Researcher: A phenylalanine, its large ring set on a strand, stands out in this site on the type VI secretion system protein ImpB. The binder is an 84-residue minibinder.

Target: MDNEIKTAAEAIEADALPRLYEVHSDPDRRNASDQPVPKGMTQKPAAQKSPAQWAYERVVLYLRNFEEQLDGDHEVGMGFAGGDAGVLRIEGMGYFDPDIVTFYGKDNAGARMQLVQHVTQLNVALRALPKAVQEAPANRIGFRLAQDLETQEPAQTGENT

Starting binder: SEDMFDEIRDFIISVLQELKDEMSPEEFYNFMKASKNLMISQEGDTVIVSIGDQKFYFKDGDFSEDDLEELADAIIAYAESVNQ

Predicted starting complex, target first:
């Protein structure tokens, strides 16, 4: 009775992917949830993902989606509710199982910062900021994090290209 | 190799994991909520750890294992005070 699921691969994809709904005042606006998710996110079932891993992957998807809507003169900043962290220009993210997510980056003054949150504290806003370095390409941290997830195969013998 | 910022960050994570194992889920949630956004920042040679309204300052060249133990004691005392 339990496990009337299709193939193992189809079951993992169905259980691993977030369900996203968007409604926009412009009916012609494309739904960002229609884009393919990184392959690493579908490599194990939801029951094998910690709350921290789930939160990390969701934030990565939202960062990528937000960045895809930015022009080349803007990059993403992340605000965190409930504290004095201000807006952080994210340079990295991580998690510590089972329920800690971390955010690494710099504030507007360039001070190195790392924020440590329990998954139940996550309440973030994404903001479009002018590029920190005018002569450089805008940072696209969500794209880079999603690309990292694309190349991983965590359910196998460990190595992939 | 690791610098003082990374060493303090890793130590704090270990303390939080230990607290999580010793507290009820509700107590740990109350502590994390009261701590707001636990933050580690660096200004020059000084690392600043912010927990709730408290700040702890660590200076490169004068940093020791005793400082980490004092930080752990302060975090634990804060967590206990939140749940009284």
């Amino acid at each position: 009775m339990d496990n009337e699921i299709k193939t193992a691969a189809e079951a993992i994809e169905a259980d691993a992917l977030p369900r996203l709904y968007e409604v926009h005042s412009d009916p012609d606006r494309r739904n960002a949830s229609d884009q393919p998710v990184p392959k690493g996110m579908t490599q194990k079932p939801a029951a094998q993902k910690s709350p921290a891993q789930w939160a990390y992957e969701r934030v990565v998807l939202y960062l990528r989606n937000f960045e895809e809507q930015l022009d080349g003169d803007h990059e993403v900043g992340m605000g965190f509710a409930g504290g004095d962290a201000g807006v952080l220009r994210i340079e990295g993210m991580g998690y510590f199982d089972p329920d800690i997510v971390t955010f690494y980056g710099k504030d507007n003054a360039g001070a190195r910062m790392q924020l440590v949150q329990h998954v139940t504290q996550l309440n973030v806003a994404l903001r479009a900021l002018p590029k920190a370095v005018q002569e450089a390409p805008a940072n696209r941290i969500g794209f880079r994090l999603a690309q990292d997830l694309e190349t991983q195969e965590p359910a196998q013998t460990g190595e992939n290209t | 190799s690791e610098d003082m910022f990374d060493e303090i960050r890793d130590f704090i994570i270990s303390v939080l994991q230990e607290l999580k194992d010793e507290m009820s889920p509700e107590e740990f949630y109350n502590f994390m909520k009261a701590s707001k956004n636990l933050m580690i920042s660096q200004e020059g040679d000084t690392v600043i750890v912010s927990i709730g309204d408290q700040k702890f300052y660590f200076k490169d060249g004068d940093f020791s294992e005793d400082d980490l133990e004092e930080l752990a004691d302060a975090i634990i005392a804060y967590a206990e005070s939140v749940n009284q």

How do they meet?

Modeller: The binder's first strand pairs with the target strand around R112 to V116, while its first helix lies against target F96 and its second reaches target H118 to Q121. Every structure and outcome here is computed, with nothing measured. Each round starts from the parent, the best design so far.

Researcher: Is D3E good or bad for binding?

Modeller: Neither, the prediction says, so the parent stays. Binder D3, in the first helix, forms a salt bridge with target R112. Glutamate keeps the charge on a longer arm, but the variant's placement is too uncertain to say whether the bridge survives.

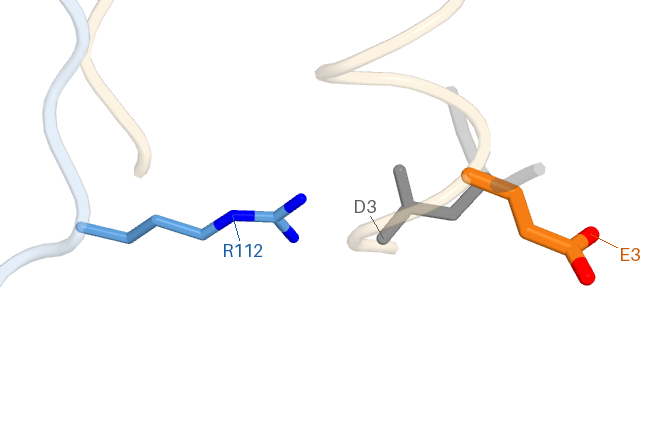
D3E near target R112, laid onto the parent's pose, with the old side chain gray, the new one orange and target residues blue. Throughout, dashed lines are the polar contacts of just the one model drawn; a bond that most other predictions lack is treated as absent in the text.

Researcher: Would D3E with N37Q bind better or worse than the parent?

Modeller: About the same, as modelled, and neither swap is kept. Binder loop residue N37 hydrogen-bonds to target Q117 and the backbone of A81, and rests against L115. Glutamine offers the same amide farther out, but again no reliable pose shows what it does.

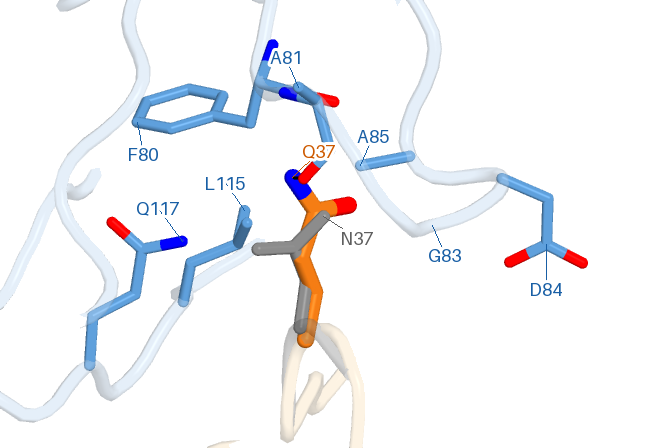
N37Q with target residues including A81, L115 and Q117.

Researcher: How does L38I affect the thermodynamic favourability of binding?

Modeller: It goes up in the prediction, and I38 is carried forward. This strand position keeps its backbone hydrogen bond to target V116, though its side chain loses contact there. Binder N37 and I40 now nestle against target Q117 and Q114, respectively. Isoleucine's beta-branched shape suits strands and may steady the pairing.

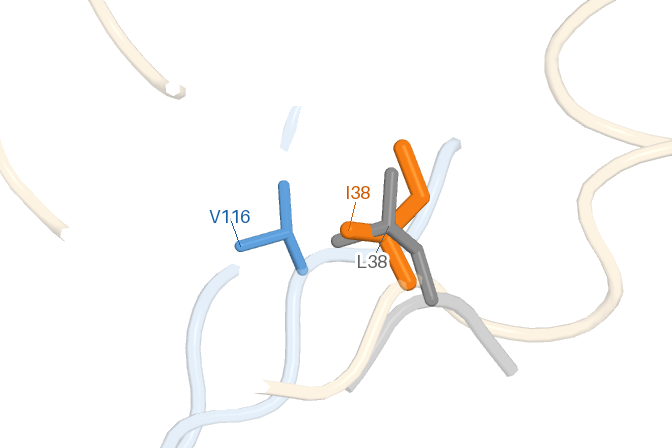
L38I beside target V116.

Researcher: Briefly, how do F5W and Y29N change binding?

Modeller: They boost predicted binding, and both join the parent. In the first helix, tryptophan covers target R112, M113 and Q114 as phenylalanine did, but loses Y104. In the second, tyrosine lay against target H118 and T120, whereas asparagine only grazes T120. Binder Q17 also gains a hydrogen bond to the backbone of target D97. The broader indole ring may help, but neither swap can be credited alone.

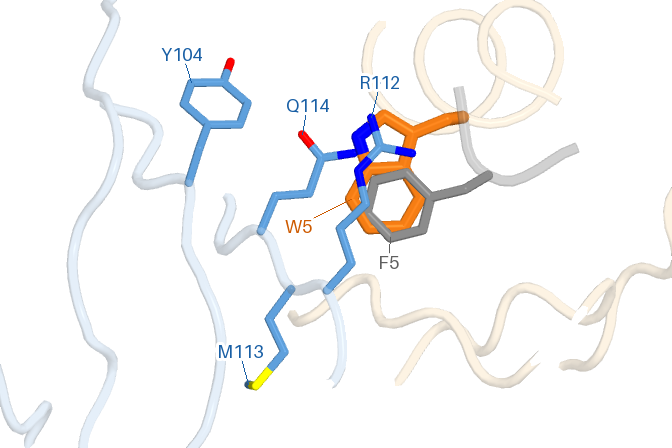
F5W with target Y104, R112, M113 and Q114.

Researcher: Good or bad for binding: I40L?

Modeller: Good, by the prediction, so L40 is adopted. Both residues make the same backbone hydrogen bond from the binder strand to target Q114, and the contacts don't explain the gain. Evidently beta-branching isn't preferred all along this strand.

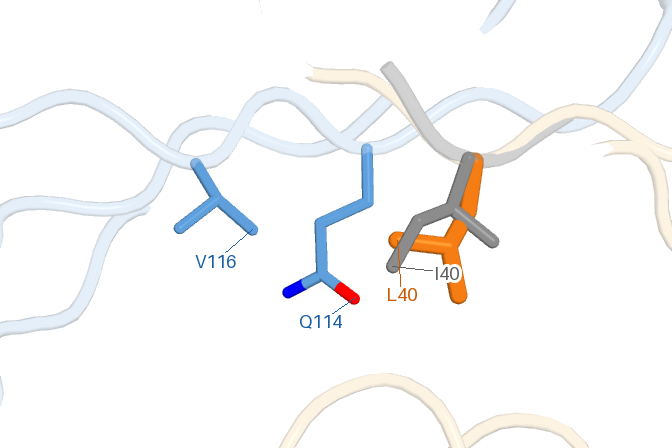
I40L beside target Q114 and V116.

Researcher: Would R9S with I13F bind better or worse?

Modeller: Worse is the expectation, and the parent stands. Both sit in the first helix. Arginine leaned on target F96 and Q114, while serine just hydrogen-bonds to Q114. At 13, phenylalanine keeps target F96 and V116 but trades I100 for T102, and binder Q17 loses its bond to target D97. This round can't apportion the blame.

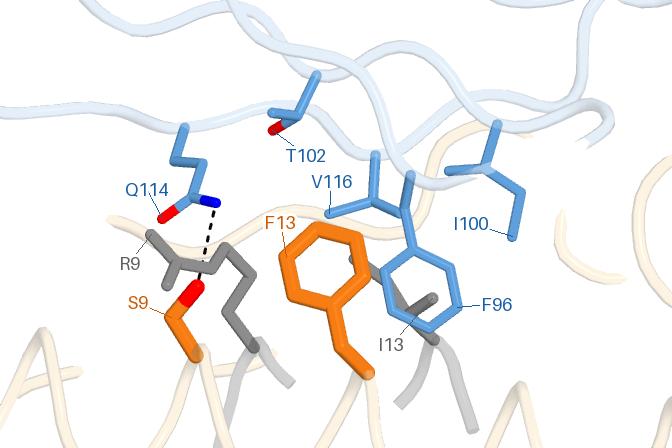
R9S and I13F with target F96, I100, T102, Q114 and V116.

Researcher: What do E2L, D6E and I38L do to the favourability of binding?

Modeller: The computed favourability goes down, so all are dropped. In the first helix, leucine at 2 gives up a salt bridge to target R112, and neither acid at 6 holds a steady contact. Leucine at 38 keeps the backbone bond and adds side-chain contact with target V116. The lost charge pair could matter, as could undoing the earlier gain at 38.

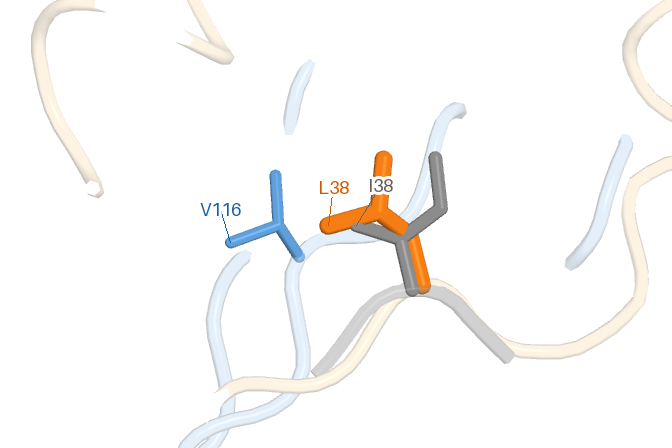
I38L beside target V116.

Researcher: What does M39L do?

Modeller: It erodes modelled binding, so M39 stays. From the binder strand, methionine stretches across target A85, M113 and L115. Leucine is also hydrophobic, but shorter and branched, and misses A85. Binder I13 loses target V116 as well. Reach and flexibility probably count here.

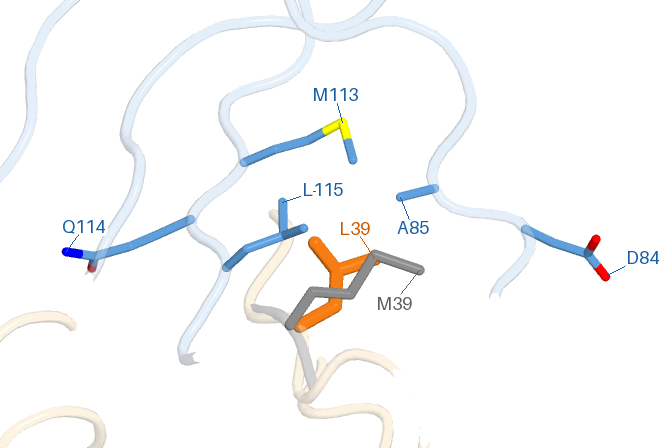
M39L with target residues including A85, M113 and L115.

Researcher: Is M32R good or bad?

Modeller: Very bad for predicted binding, and it is discarded. Binder M32, in the second helix, lies against target H118 and Q121, with a backbone hydrogen bond to Q121. The arginine variant can't be placed reliably, so I can only infer that a charge is unwelcome where methionine fits snugly.

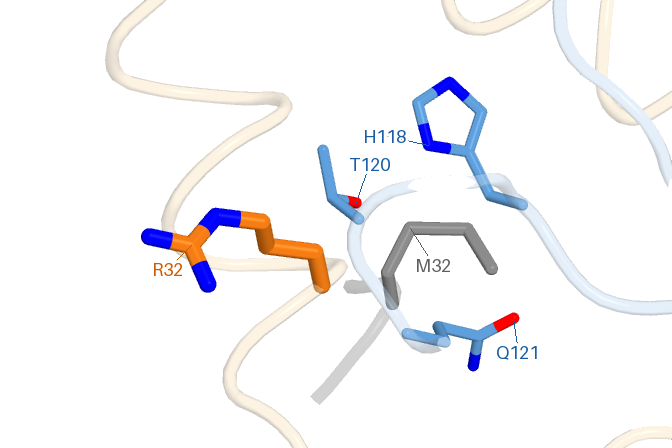
M32R laid onto the parent's pose, near target H118, T120 and Q121.

Researcher: Would D10E with M39D bind better or worse than the parent?

Modeller: Far worse, as computed, with no trustworthy pose, and the parent is unchanged. Binder D10, in the first helix, only skims target F96, and glutamate is a modest change. Aspartate at 39 would put a short, charged group against nonpolar target A85, M113 and L115. That is the likelier culprit, though it isn't tested alone.

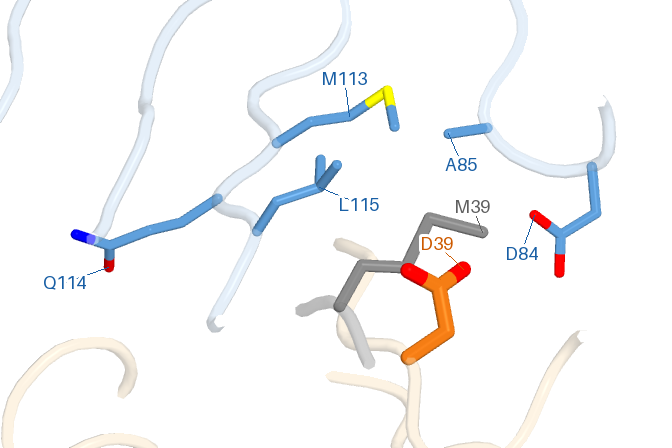
M39D laid onto the parent's pose, near target residues including A85, M113 and L115.

Researcher: How is favourability affected by I13F alone?

Modeller: It drops steeply in the prediction, so I13 remains. Isoleucine fits among target F96, I100 and V116, while the ring again exchanges I100 for T102. Despite some new contacts elsewhere, binder W5 loses its hydrogen bond to target Q114, R9 leaves F96, and Q17 loses its bond to D97. The bulky ring seems to disturb how the whole helix sits.

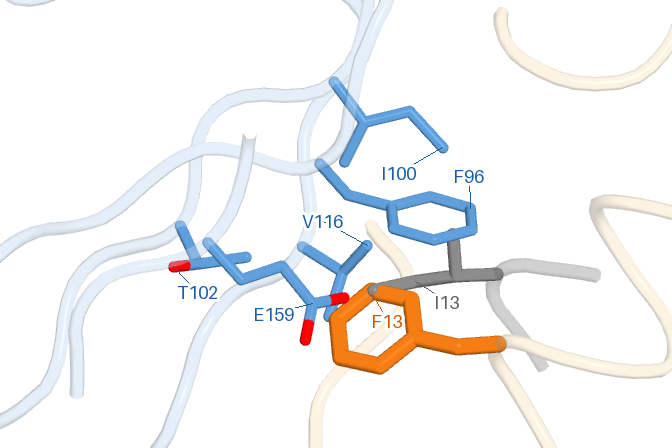
I13F with target residues including F96, I100, T102 and V116.

Researcher: And how does I13F together with Q17E and K20Q change binding?

Modeller: Predicted binding weakens, and none is retained. The pose shifts, with F13 touching target F96, T102, Q114 and V116. Farther along the helix, glutamate at 17 lacks glutamine's amide donor and loses the bond to the backbone of target D97. Glutamine at 20 replaces the salt bridge to target D99 with a hydrogen bond. Every variant with F13 so far falls behind its parent, which makes the ring suspect.

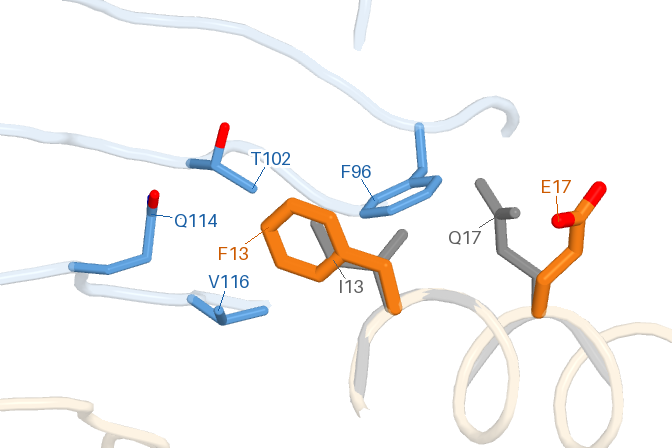
I13F and Q17E, with the parent laid onto the new pose, near target F96, T102, Q114 and V116.

Researcher: Good or bad for binding: R9S, N29A and K33N?

Modeller: Good, according to the model, and all three enter the parent. Serine at 9 again trades arginine's contacts for a hydrogen bond to target Q114. In the second helix, alanine at 29 only brushes target H118 and T120, while asparagine at 33 hydrogen-bonds to T120, where lysine had no steady partner. Binder L16 takes over target I100 from I13. Short polar groups may suit these spots, but the credit is shared.

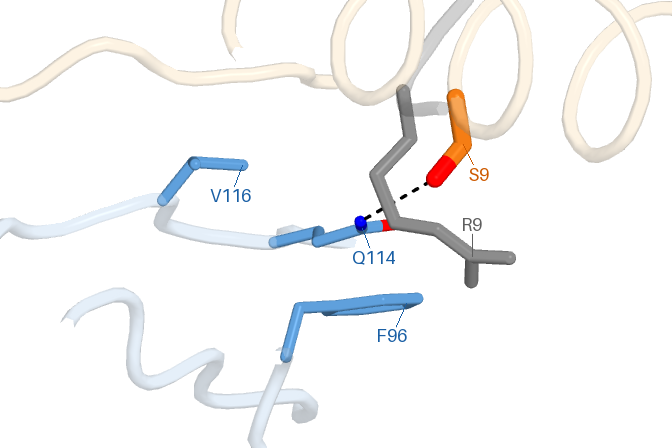
R9S with target F96, Q114 and V116.

Researcher: Would D6K, Q17A and S41T bind better or worse?

Modeller: Neither; predicted binding is about level, and the parent stays. Lysine at 6 loses a faint contact with target R112, and alanine at 17 gives up the bond to target D97. On the binder strand, threonine at 41 meets target M113 more fully than serine, plausibly through its extra methyl. These changes may be minor or may cancel.

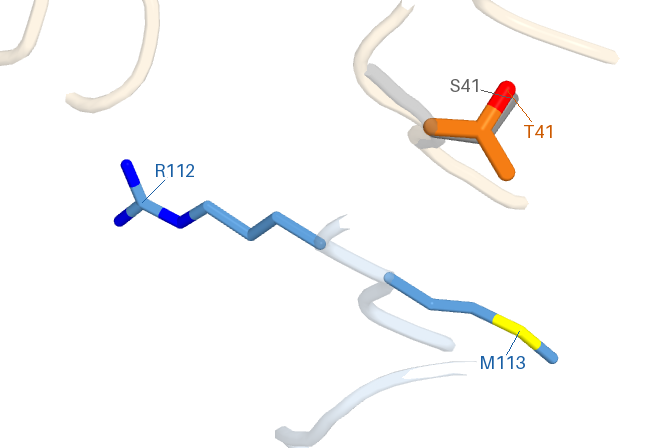
S41T beside target R112 and M113.

Researcher: How do K20Q, D62E and F63L affect favourability?

Modeller: It is essentially unaffected in the prediction, so they aren't kept. Glutamine at 20 stays against target P98 and turns the D99 salt bridge into a hydrogen bond, while binder Q17 loses its bond to target D97. Binder loop positions 62 and 63 make no steady target contact before or after. A neutral donor may be enough for D99.

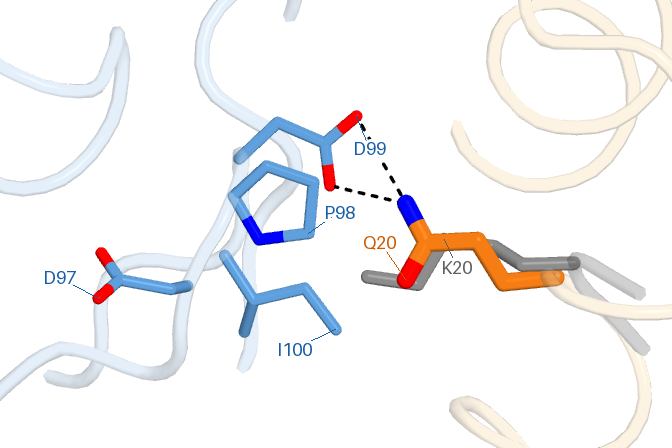
K20Q with target D97, P98, D99 and I100.

Researcher: Briefly, how does L16T change binding?

Modeller: It sharply erodes predicted binding and is rejected. Binder L16, in the first helix, presses against target I100, which the smaller, polar threonine hardly reaches. Binder Q42 also loses its packing against target R112. Lost hydrophobic cover is a likely cause, and threonine's poorer fit in helices may add to it.

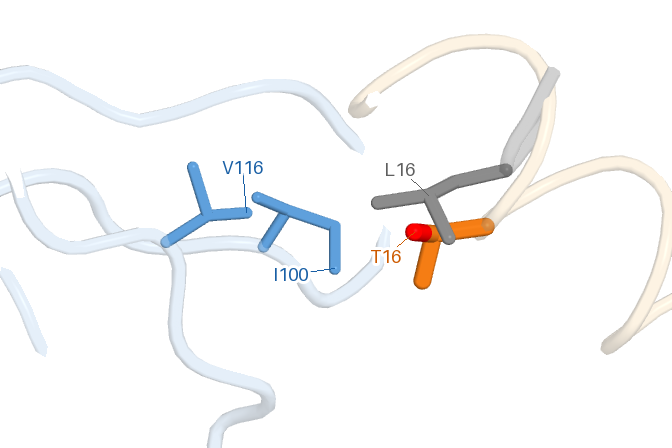
L16T near target I100 and V116.

Researcher: Which design comes out best overall?

Modeller: The one from the R9S, N29A and K33N round. Relative to the start it carries F5W, R9S, Y29A, K33N, L38I and I40L. Its predicted binding is far better, and its modelled interface is confident.

Final binder: SEDMWDEISDFIISVLQELKDEMSPEEFANFMNASKNIMLSQEGDTVIVSIGDQKFYFKDGDFSEDDLEELADAIIAYAESVNQ

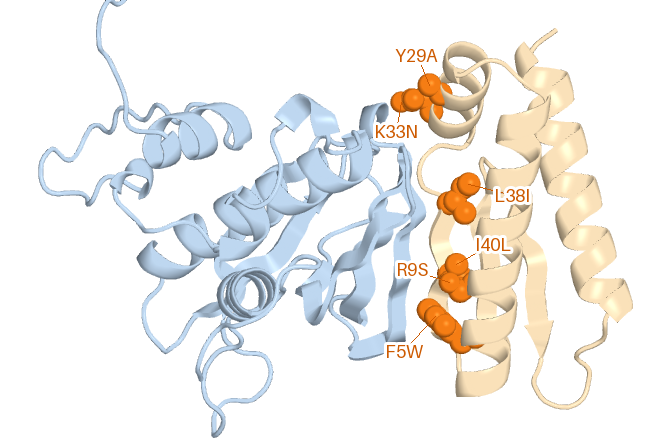
The whole final complex, with the target pale blue, the binder pale orange and side chains that differ from the start as orange spheres.

Researcher: So what does this target want from a binder?

Modeller: The predictions favour a strand whose backbone pairs through binder 38, 40 and 42 with target V116, Q114 and R112. Isoleucine is preferred at 38, leucine at 40, and a long, flexible methionine at 39 against target M113 and L115.

Around that strand they favour nonpolar side chains of the right size: isoleucine at 13 against target F96 and V116, leucine at 16 against I100, and methionine at 32 against H118. Tryptophan at 5 and serine at 9 beside target Q114, and asparagine at 33 beside T120, also feature in the best design, though each arrives with other swaps. The polar contacts from binder 17 and 20 look more negotiable.

The modelling argues against a bulky ring at 13, a small polar residue at 16, arginine at 32, and a shorter side chain at 39, probably most of all a charged one.